# A minibinder at the surface of a Streptomyces dehydratase-like protein

The starting design is a 63-residue minibinder with three helices and a loop at each end. It sits against an ApeI dehydratase-like domain-containing protein from Streptomyces, whose sequence here may be a single domain. All structures and effects below come from models, and none has been checked by experiment.

Target sequence: MSVAFATPLNRTVQTLERRPDGATTRLTVGADEQVFRGHYPDFPIFPGVCLVETVHHAALANPPAEEGQPVLTAVESVRFLSPVFPDDEVTVELEWKLKAGAWKAHAALSTPRGRTAQIRLGYELREAT

Starting design: GYHLRVTPEEVKKIFEKGKEIVPKLYEEFKKQGKSSEKDFREFIREVLKKEPELALLIPVAPQ

The two are predicted to dock like this:
Amino acid sequence: MSVAFATPLNRTVQTLERRPDGATTRLTVGADEQVFRGHYPDFPIFPGVCLVETVHHAALANPPAEEGQPVLTAVESVRFLSPVFPDDEVTVELEWKLKAGAWKAHAALSTPRGRTAQIRLGYELREAT
Amino acid sequence: GYHLRVTPEEVKKIFEKGKEIVPKLYEEFKKQGKSSEKDFREFIREVLKKEPELALLIPVAPQ
Repeated sequence: MSVAFATPLNRTVQTLERRPDGATTRLTVGADEQVFRGHYPDFPIFPGVCLVETVHHAALANPPAEEGQPVLTAVESVRFLSPVFPDDEVTVELEWKLKAGAWKAHAALSTPRGRTAQIRLGYELREAT
Repeated sequence: GYHLRVTPEEVKKIFEKGKEIVPKLYEEFKKQGKSSEKDFREFIREVLKKEPELALLIPVAPQ
């Protein structure tokens, strides 16, 4: 299930490494992304909602269990540390945590310039069929 | 940083409102007669002090 918070991303989130409790993913933010048309011709900045969507796609591609589909139920915490610009390579370090029967996706986002965001999403696992 | 707690529905609403908010902020910035990225970031930081959830549109770190 895909939740779209913004204009669909032109490029797919790529999983670089999958671990039992998380994953490392990467997205190259293209200068041709539709969101940059309205986010200031002189000062293009990748919107925060798109960073949330990037983490959500990483979580869906790398679910915390082999059965069940993650359904996004909360955006629990978003912390923006530095902006993301066109052509940046965004790396997401995803860690799953199980708390009180609910799955939490903890994500640390970075580019070659440093840390860009910390995002925590809440999920429920639901049956696929 | 900005510590936001929002629902997925609120994130969608902020994005939709952004279609009107983002151009208005750019026009307001231009009225100041400034043009540098540093000045733009400072302008946005002042906006985010009042409305921190707008970091979901223009994520500029506090200084």

The binder's N-terminal loop runs along a target strand, with L4 and V6 making backbone hydrogen bonds to target V78 and V75. Helix 1 stretches from target F5 and V49 to the target loop carrying H39, Y40 and F43, which helix 2 also contacts. In helix 3, the backbone of L56 bonds to target G48 and V49, and just beyond it binder P59 rests against target I45, P47, G48 and F80.

Each trial mutates the template, meaning the best binder so far, and is compared with it.

## Helix 3 and the surrounding contacts

Trial 1 makes I58L in the C-terminal loop, where isoleucine lies against target Y40. Computed binding is about level, and the template stays. Leucine reaches the same ring, although binder L56 loses its packing with target V49. The two aliphatic shapes appear to serve similarly here.

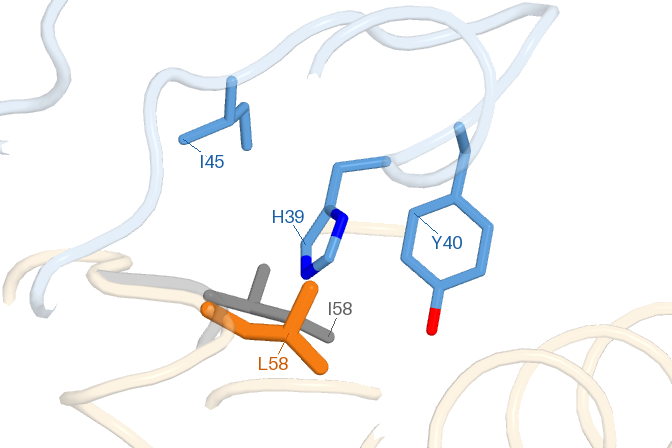
I58L, with the old side chain in gray, the new one in orange, and target H39, Y40 and I45 in blue. Only one of the repeated predictions is pictured each time, with dashes for its possible hydrogen bonds; the text follows the consensus of the predictions, so the two can differ.

Trial 2 is V11Q+Y26M+E37Y+L56M, spread over all three helices. V11 touches target F5 and V49, Y26 lies against target Y40, P41 and F43 and hydrogen-bonds to target D42, E37 meets target F43, and L56 contacts target V49 and F80. The set is disfavored by the calculation and dropped. The variant cannot be placed reliably, so its contacts are unknown. A polar glutamine in a hydrophobic patch or the missing tyrosine could be costly, but neither is isolated.

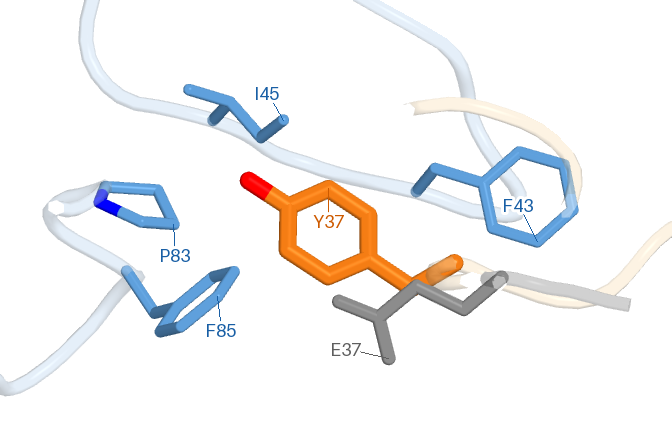
E37Y, overlaid on the template's pose, with target F43, I45, P83 and F85.

Trial 3, L4Y+L57K, changes two residues that bond through their backbones, L4 to target V78 and L57 to target H39. The pair scores below the template and is not kept. No dependable binding geometry emerges. Side chains can influence how a backbone settles, which may matter at either position.

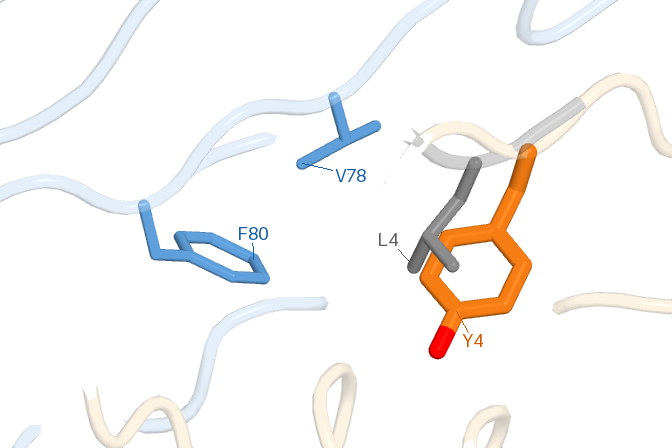
L4Y beside target V78 and F80.

Trial 4 combines Y2M+F29W+L56K+P62Y. In the terminal loops, Y2 grazes target V78, R79 and F80, and P62 grazes target F80. F29 in helix 1 contacts target F43, while L56 lies against target V49 and F80. Computed binding goes down, leaving the template as it is. The variant's placement is uncertain. Putting a charged lysine in the hydrophobic setting of L56 is a plausible cause, though the other mutations may contribute.

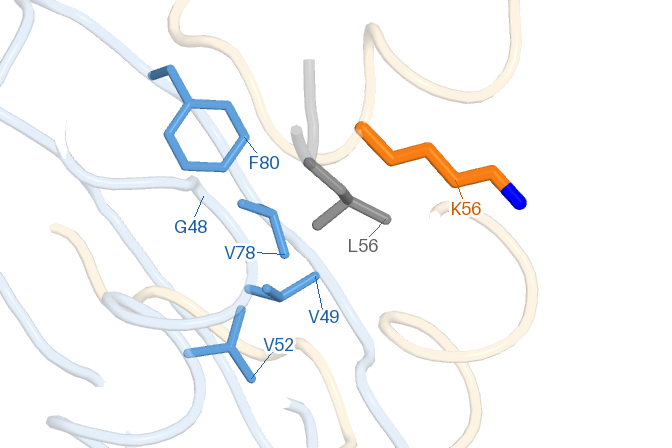
L56K, overlaid on the template's pose, with target G48, V49, V52, V78 and F80.

## Helix 1 and the terminal loops

Trial 5 makes F15W in helix 1, where phenylalanine touches target A6 and V49. The result is a predicted gain, and W15 enters the template. Tryptophan keeps target V49 and trades target A6 for T7, V35, H39 and P47. Its larger ring system probably spans a stretch of surface that phenylalanine only partly covers.

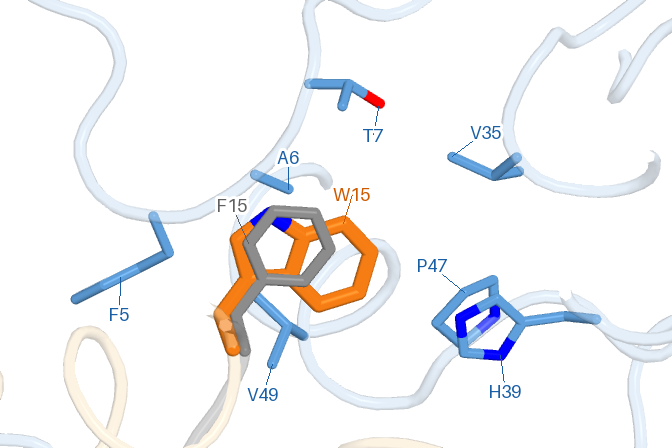
F15W among target F5, A6, T7, V35, H39, P47 and V49.

Trial 6, L4V, shortens the loop residue whose backbone pairs with target V78. It is predicted to be tolerated, with no clear advantage, and is not adopted. The hydrogen bond survives, as might be expected of a main-chain interaction. Elsewhere, binder W15 exchanges target T7 for F5, and binder P59 loses touch with target G48.

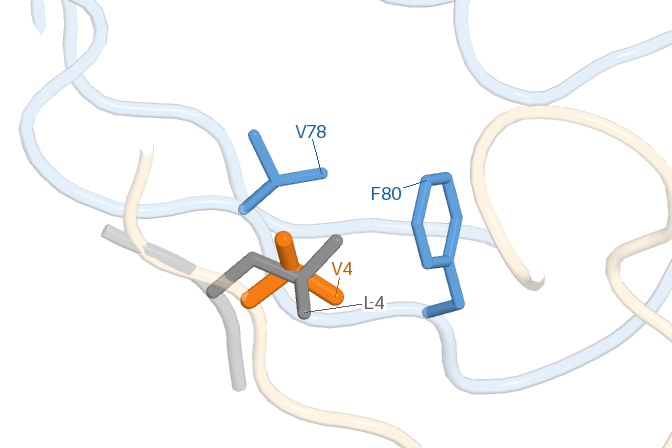
L4V next to target V78 and F80.

Trial 7 introduces A61P in the C-terminal loop, where alanine only skims target L81, S82 and P83. The calculation favors it, and it is carried forward. Proline settles against those residues and target F80. Its ring adds nonpolar surface and restricts the backbone, so it may both improve the fit and reduce the cost of ordering the loop.

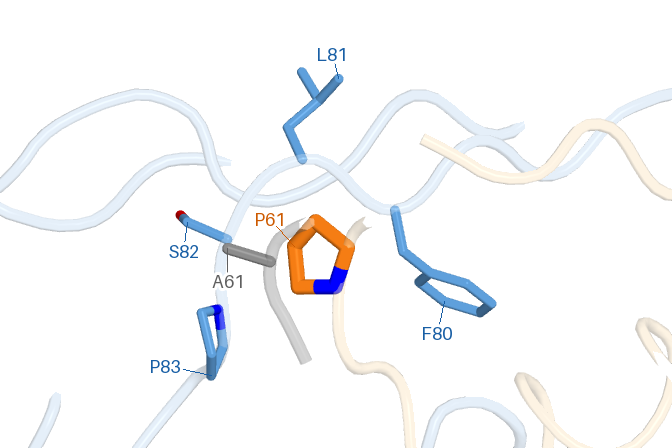
A61P with target F80, L81, S82 and P83.

## Around the target's aromatic loop

Trial 8 is E37Y+F40G in helix 2. Both original residues contact target F43, and binder F40 also meets target Y40. The predicted loss is large, and the pair is discarded. The model finds no reliable arrangement for the complex. Glycine removes an aromatic side chain and tends to destabilize helices, making it a likely cause, but E37Y is not tested separately.

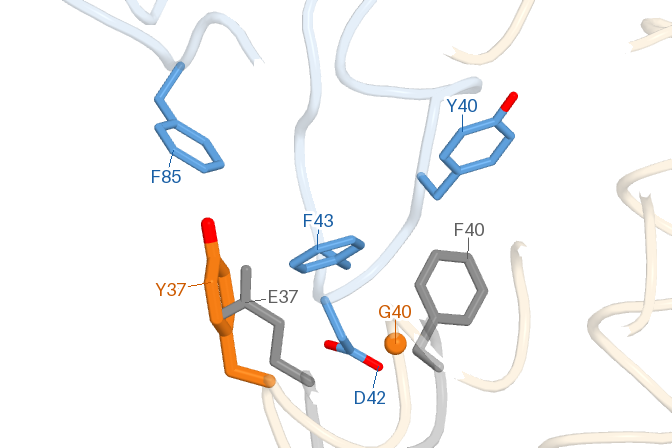
E37Y+F40G near target Y40, D42, F43 and F85.

Trial 9 makes I58F, replacing the isoleucine that leans on target Y40. The variant scores far below the template and is set aside. Phenylalanine still touches that tyrosine, but the backbone of binder L57 loses its hydrogen bond to target H39. With its present neighbors, the bulkier ring may shift the end of helix 3.

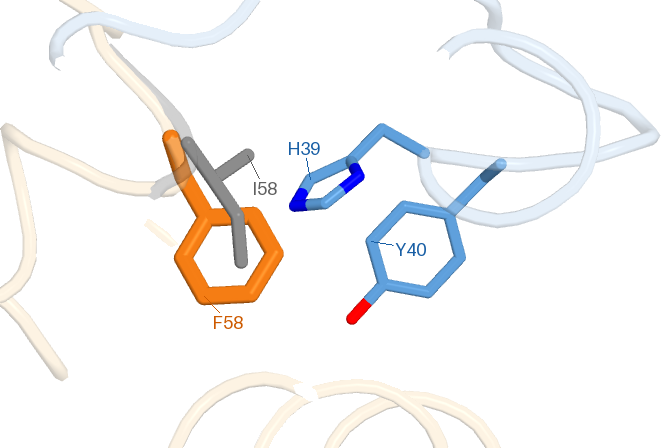
I58F beside target H39 and Y40.

Trial 10, L57I, alters the helix 3 residue whose backbone bonds to target H39. Computed binding goes down, so leucine stays. Isoleucine packs against the histidine without making the hydrogen bond. Branching next to the backbone is generally less comfortable in a helix and may disturb the local fit.

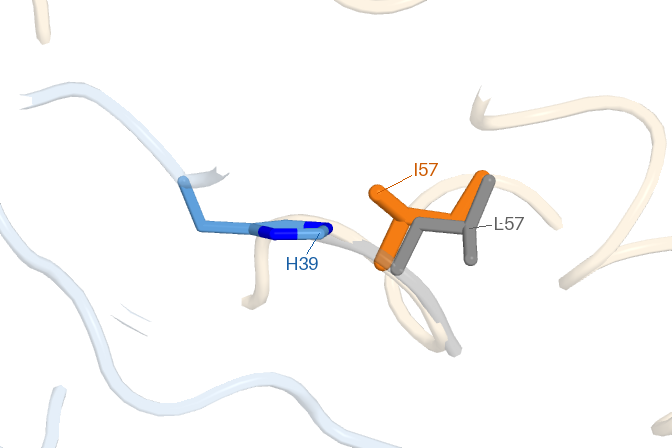
L57I with target H39.

Trial 11 combines I58F+V60F in the C-terminal loop. I58 contacts target Y40, while V60 just brushes target I45. The pair is predicted to be advantageous and joins the template. Both new rings lie against target Y40, and F60 also packs with target I45. The backbone of binder L57 now bonds to target Y40, while that of binder V22 ceases to. Binder Y26 exchanges packing on target Y40 for P41, and binder L4 loses its bond to target V78.

Since I58F alone is a large predicted loss, V60F is what reverses the outcome, perhaps by completing an aromatic cluster around target Y40. Whether V60F would help without F58 is untested.

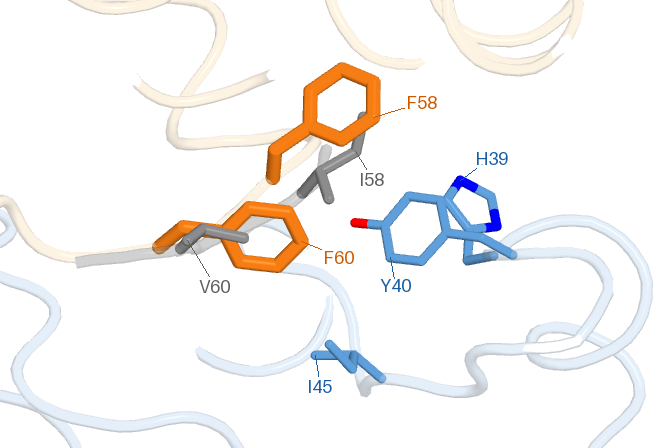
I58F+V60F with target H39, Y40 and I45.

## The strand edge and helices 2 and 3

Trial 12 makes R5Y in the N-terminal loop, where arginine rests against target E76. The calculation shows no clear preference, and the template is unchanged. Tyrosine keeps that contact, and binder L4 gains packing with target V78. A positive charge seems unnecessary here, despite the nearby glutamate.

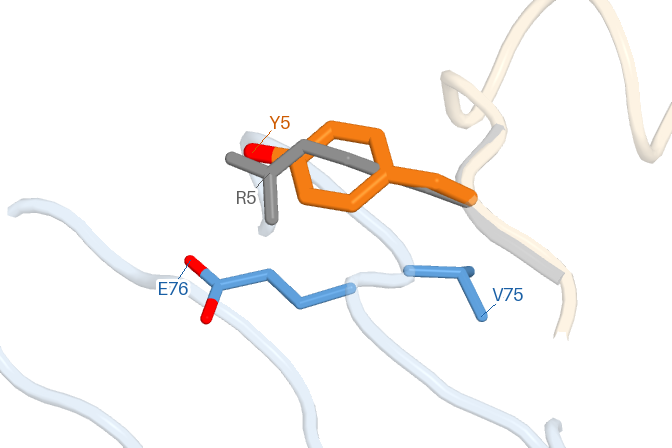
R5Y alongside target V75 and E76.

Trial 13 tries L57I in the current template, where the backbone of L57 bonds to target Y40. It is predicted to be damaging and is left out. This time the hydrogen bond persists, so a broken bond cannot explain both L57I results. Binder L56 loses packing with target V49, while binder L4 and R41 pick up target V78 and P83, respectively. An awkward fit of isoleucine in helix 3 remains consistent with both trials.

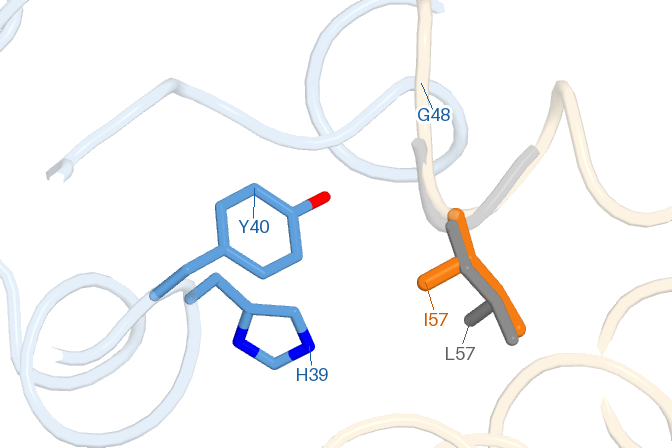
L57I near target H39, Y40 and G48.

Trial 14, E37L, replaces the helix 2 glutamate that touches target F43. The variant scores about even with the template and is not retained. Leucine contacts target F85 as well as F43. A nonpolar side chain should suit these rings, but the added contact alone brings no clear predicted benefit.

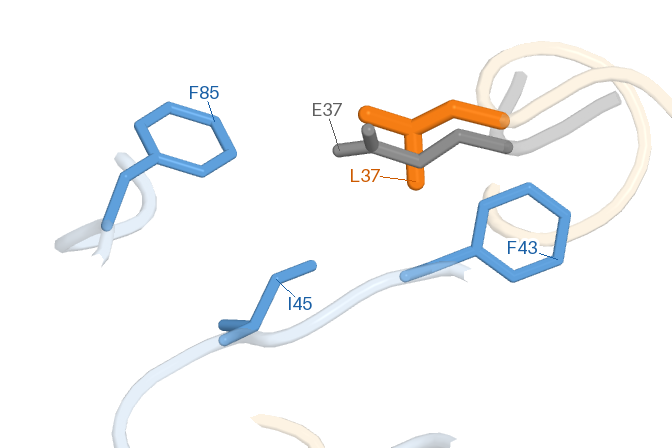
E37L with target F43, I45 and F85.

Trial 15 makes D39E at a helix 2 position with no persistent target contact. Computed binding is essentially unchanged, and the template keeps aspartate. Glutamate also stays clear of the target and carries the same charge, which probably explains the result.

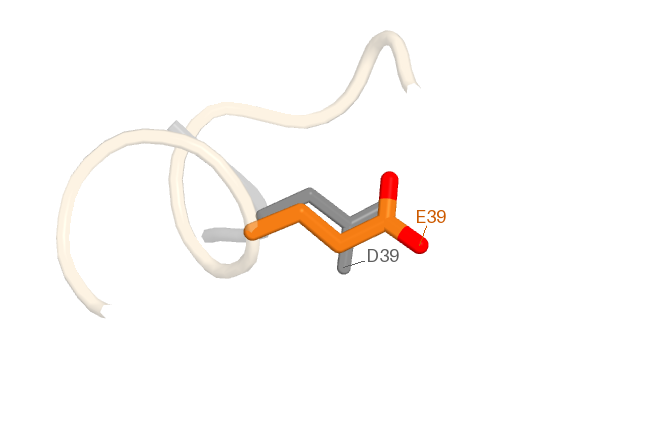
D39E, with no target residue close enough to be drawn.

## The helix faces and both ends of the binder

Trial 16 is P8V+Y26Q, both in helix 1. P8 touches target F5, L72 and T73. Y26 packs against target P41 and F43 and hydrogen-bonds to target D42 and the backbone of P41. The calculation disfavors the pair, and neither mutation is kept.

Valine holds on to target F5 and L72 and swaps target T73 for A74. Glutamine touches only target Y40, without the tyrosine's hydrogen bonds, and binder F60 loses that same target residue. Binder L4 regains its bond to target V78, and binder L56 and P59 gain target F80 and I45, respectively. Losing the interactions of Y26 looks the likelier cost, although P8V may share responsibility.

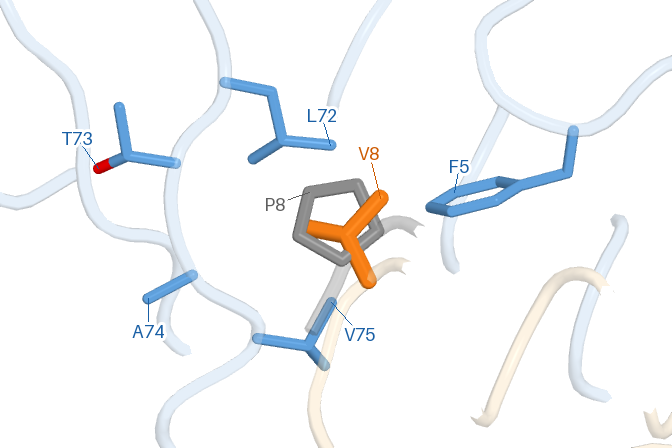
P8V among target F5, L72, T73, A74 and V75.

Trial 17 makes P61I in the C-terminal loop, where proline now contacts target L81. Computed binding goes down sharply, and proline stays. Isoleucine touches both target L81 and S82, so the contacts do not explain the drop. Proline is favored over both alanine and isoleucine, which suggests that its constraint on the backbone matters.

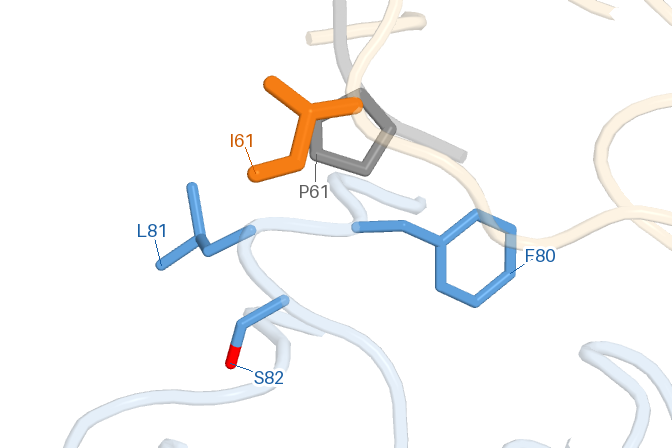
P61I beside target F80, L81 and S82.

Trial 18 combines R5Y+E37L+D39E+P62D. R5 lies against target E76 and E37 against target F43, while D39 and P62 have no lasting target contact. The combination scores above the template and replaces it.

Y5 keeps the packing with target E76 and adds backbone hydrogen bonds to target V75 and E76. Binder Y2 and L4 gain backbone bonds to target V78 and E76, respectively, and Y2 also packs against its partner. L37 reaches target F43, I45 and F85. E39 remains away from the target, D62 only grazes target F80, and binder L56 loses packing with target V49.

Longer strand pairing and wider nonpolar contact could account for the predicted gain. R5Y, E37L and D39E are each about neutral alone, and P62D is never tried alone, so an effect of P62D cannot be separated from cooperation among the mutations.

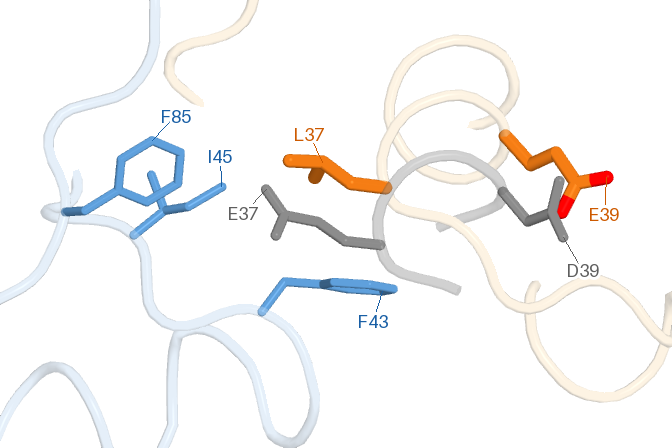
E37L+D39E with target F43, I45 and F85.

## The whole interface

The best design overall comes from trial 18 and carries R5Y+F15W+E37L+D39E+I58F+V60F+A61P+P62D. It scores far above the starting design, and its interface is modelled with confidence.

Final design: GYHLYVTPEEVKKIWEKGKEIVPKLYEEFKKQGKSSLKEFREFIREVLKKEPELALLFPFPDQ

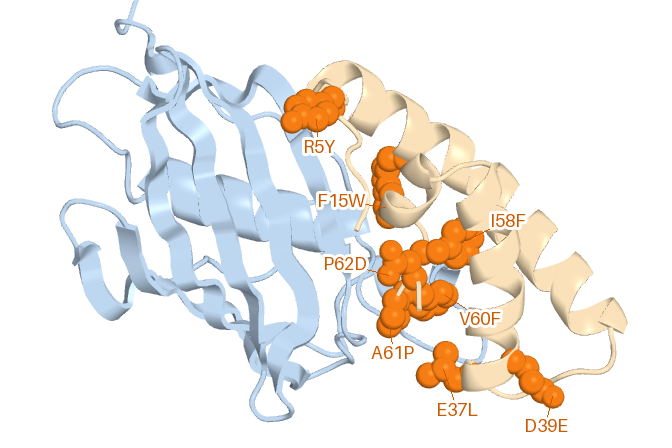
The final complex, with the target in pale blue, the binder in pale orange, and side chains that differ from the start as orange spheres.

The predictions favor a binder that combines backbone hydrogen bonding with broad nonpolar packing. Binder residues 2, 4, 5 and 6 pair with the target strand from V75 to V78, with some side-chain freedom at 4 and 5, while the backbone of binder L56 bonds to target G48 and V49. The clearest individual preferences are tryptophan at binder position 15, covering the surface around target V35, P47 and V49, and proline at 61, beside target L81.

Around target Y40 and F43, the calculation favors an aromatic surround of binder Y26, F40, F58 and F60, though the support for each comes from combined mutations. Leucine is preferred to isoleucine at binder position 57, and leucine at 37 fits the neighboring rings without a clear advantage of its own.

The predictions argue against F58 without F60, and against isoleucine at 57 or 61. More tentatively, because other mutations accompany them, they also discourage removing the rings at binder positions 26 and 40 or placing polar or charged side chains at 11, 56 and 57.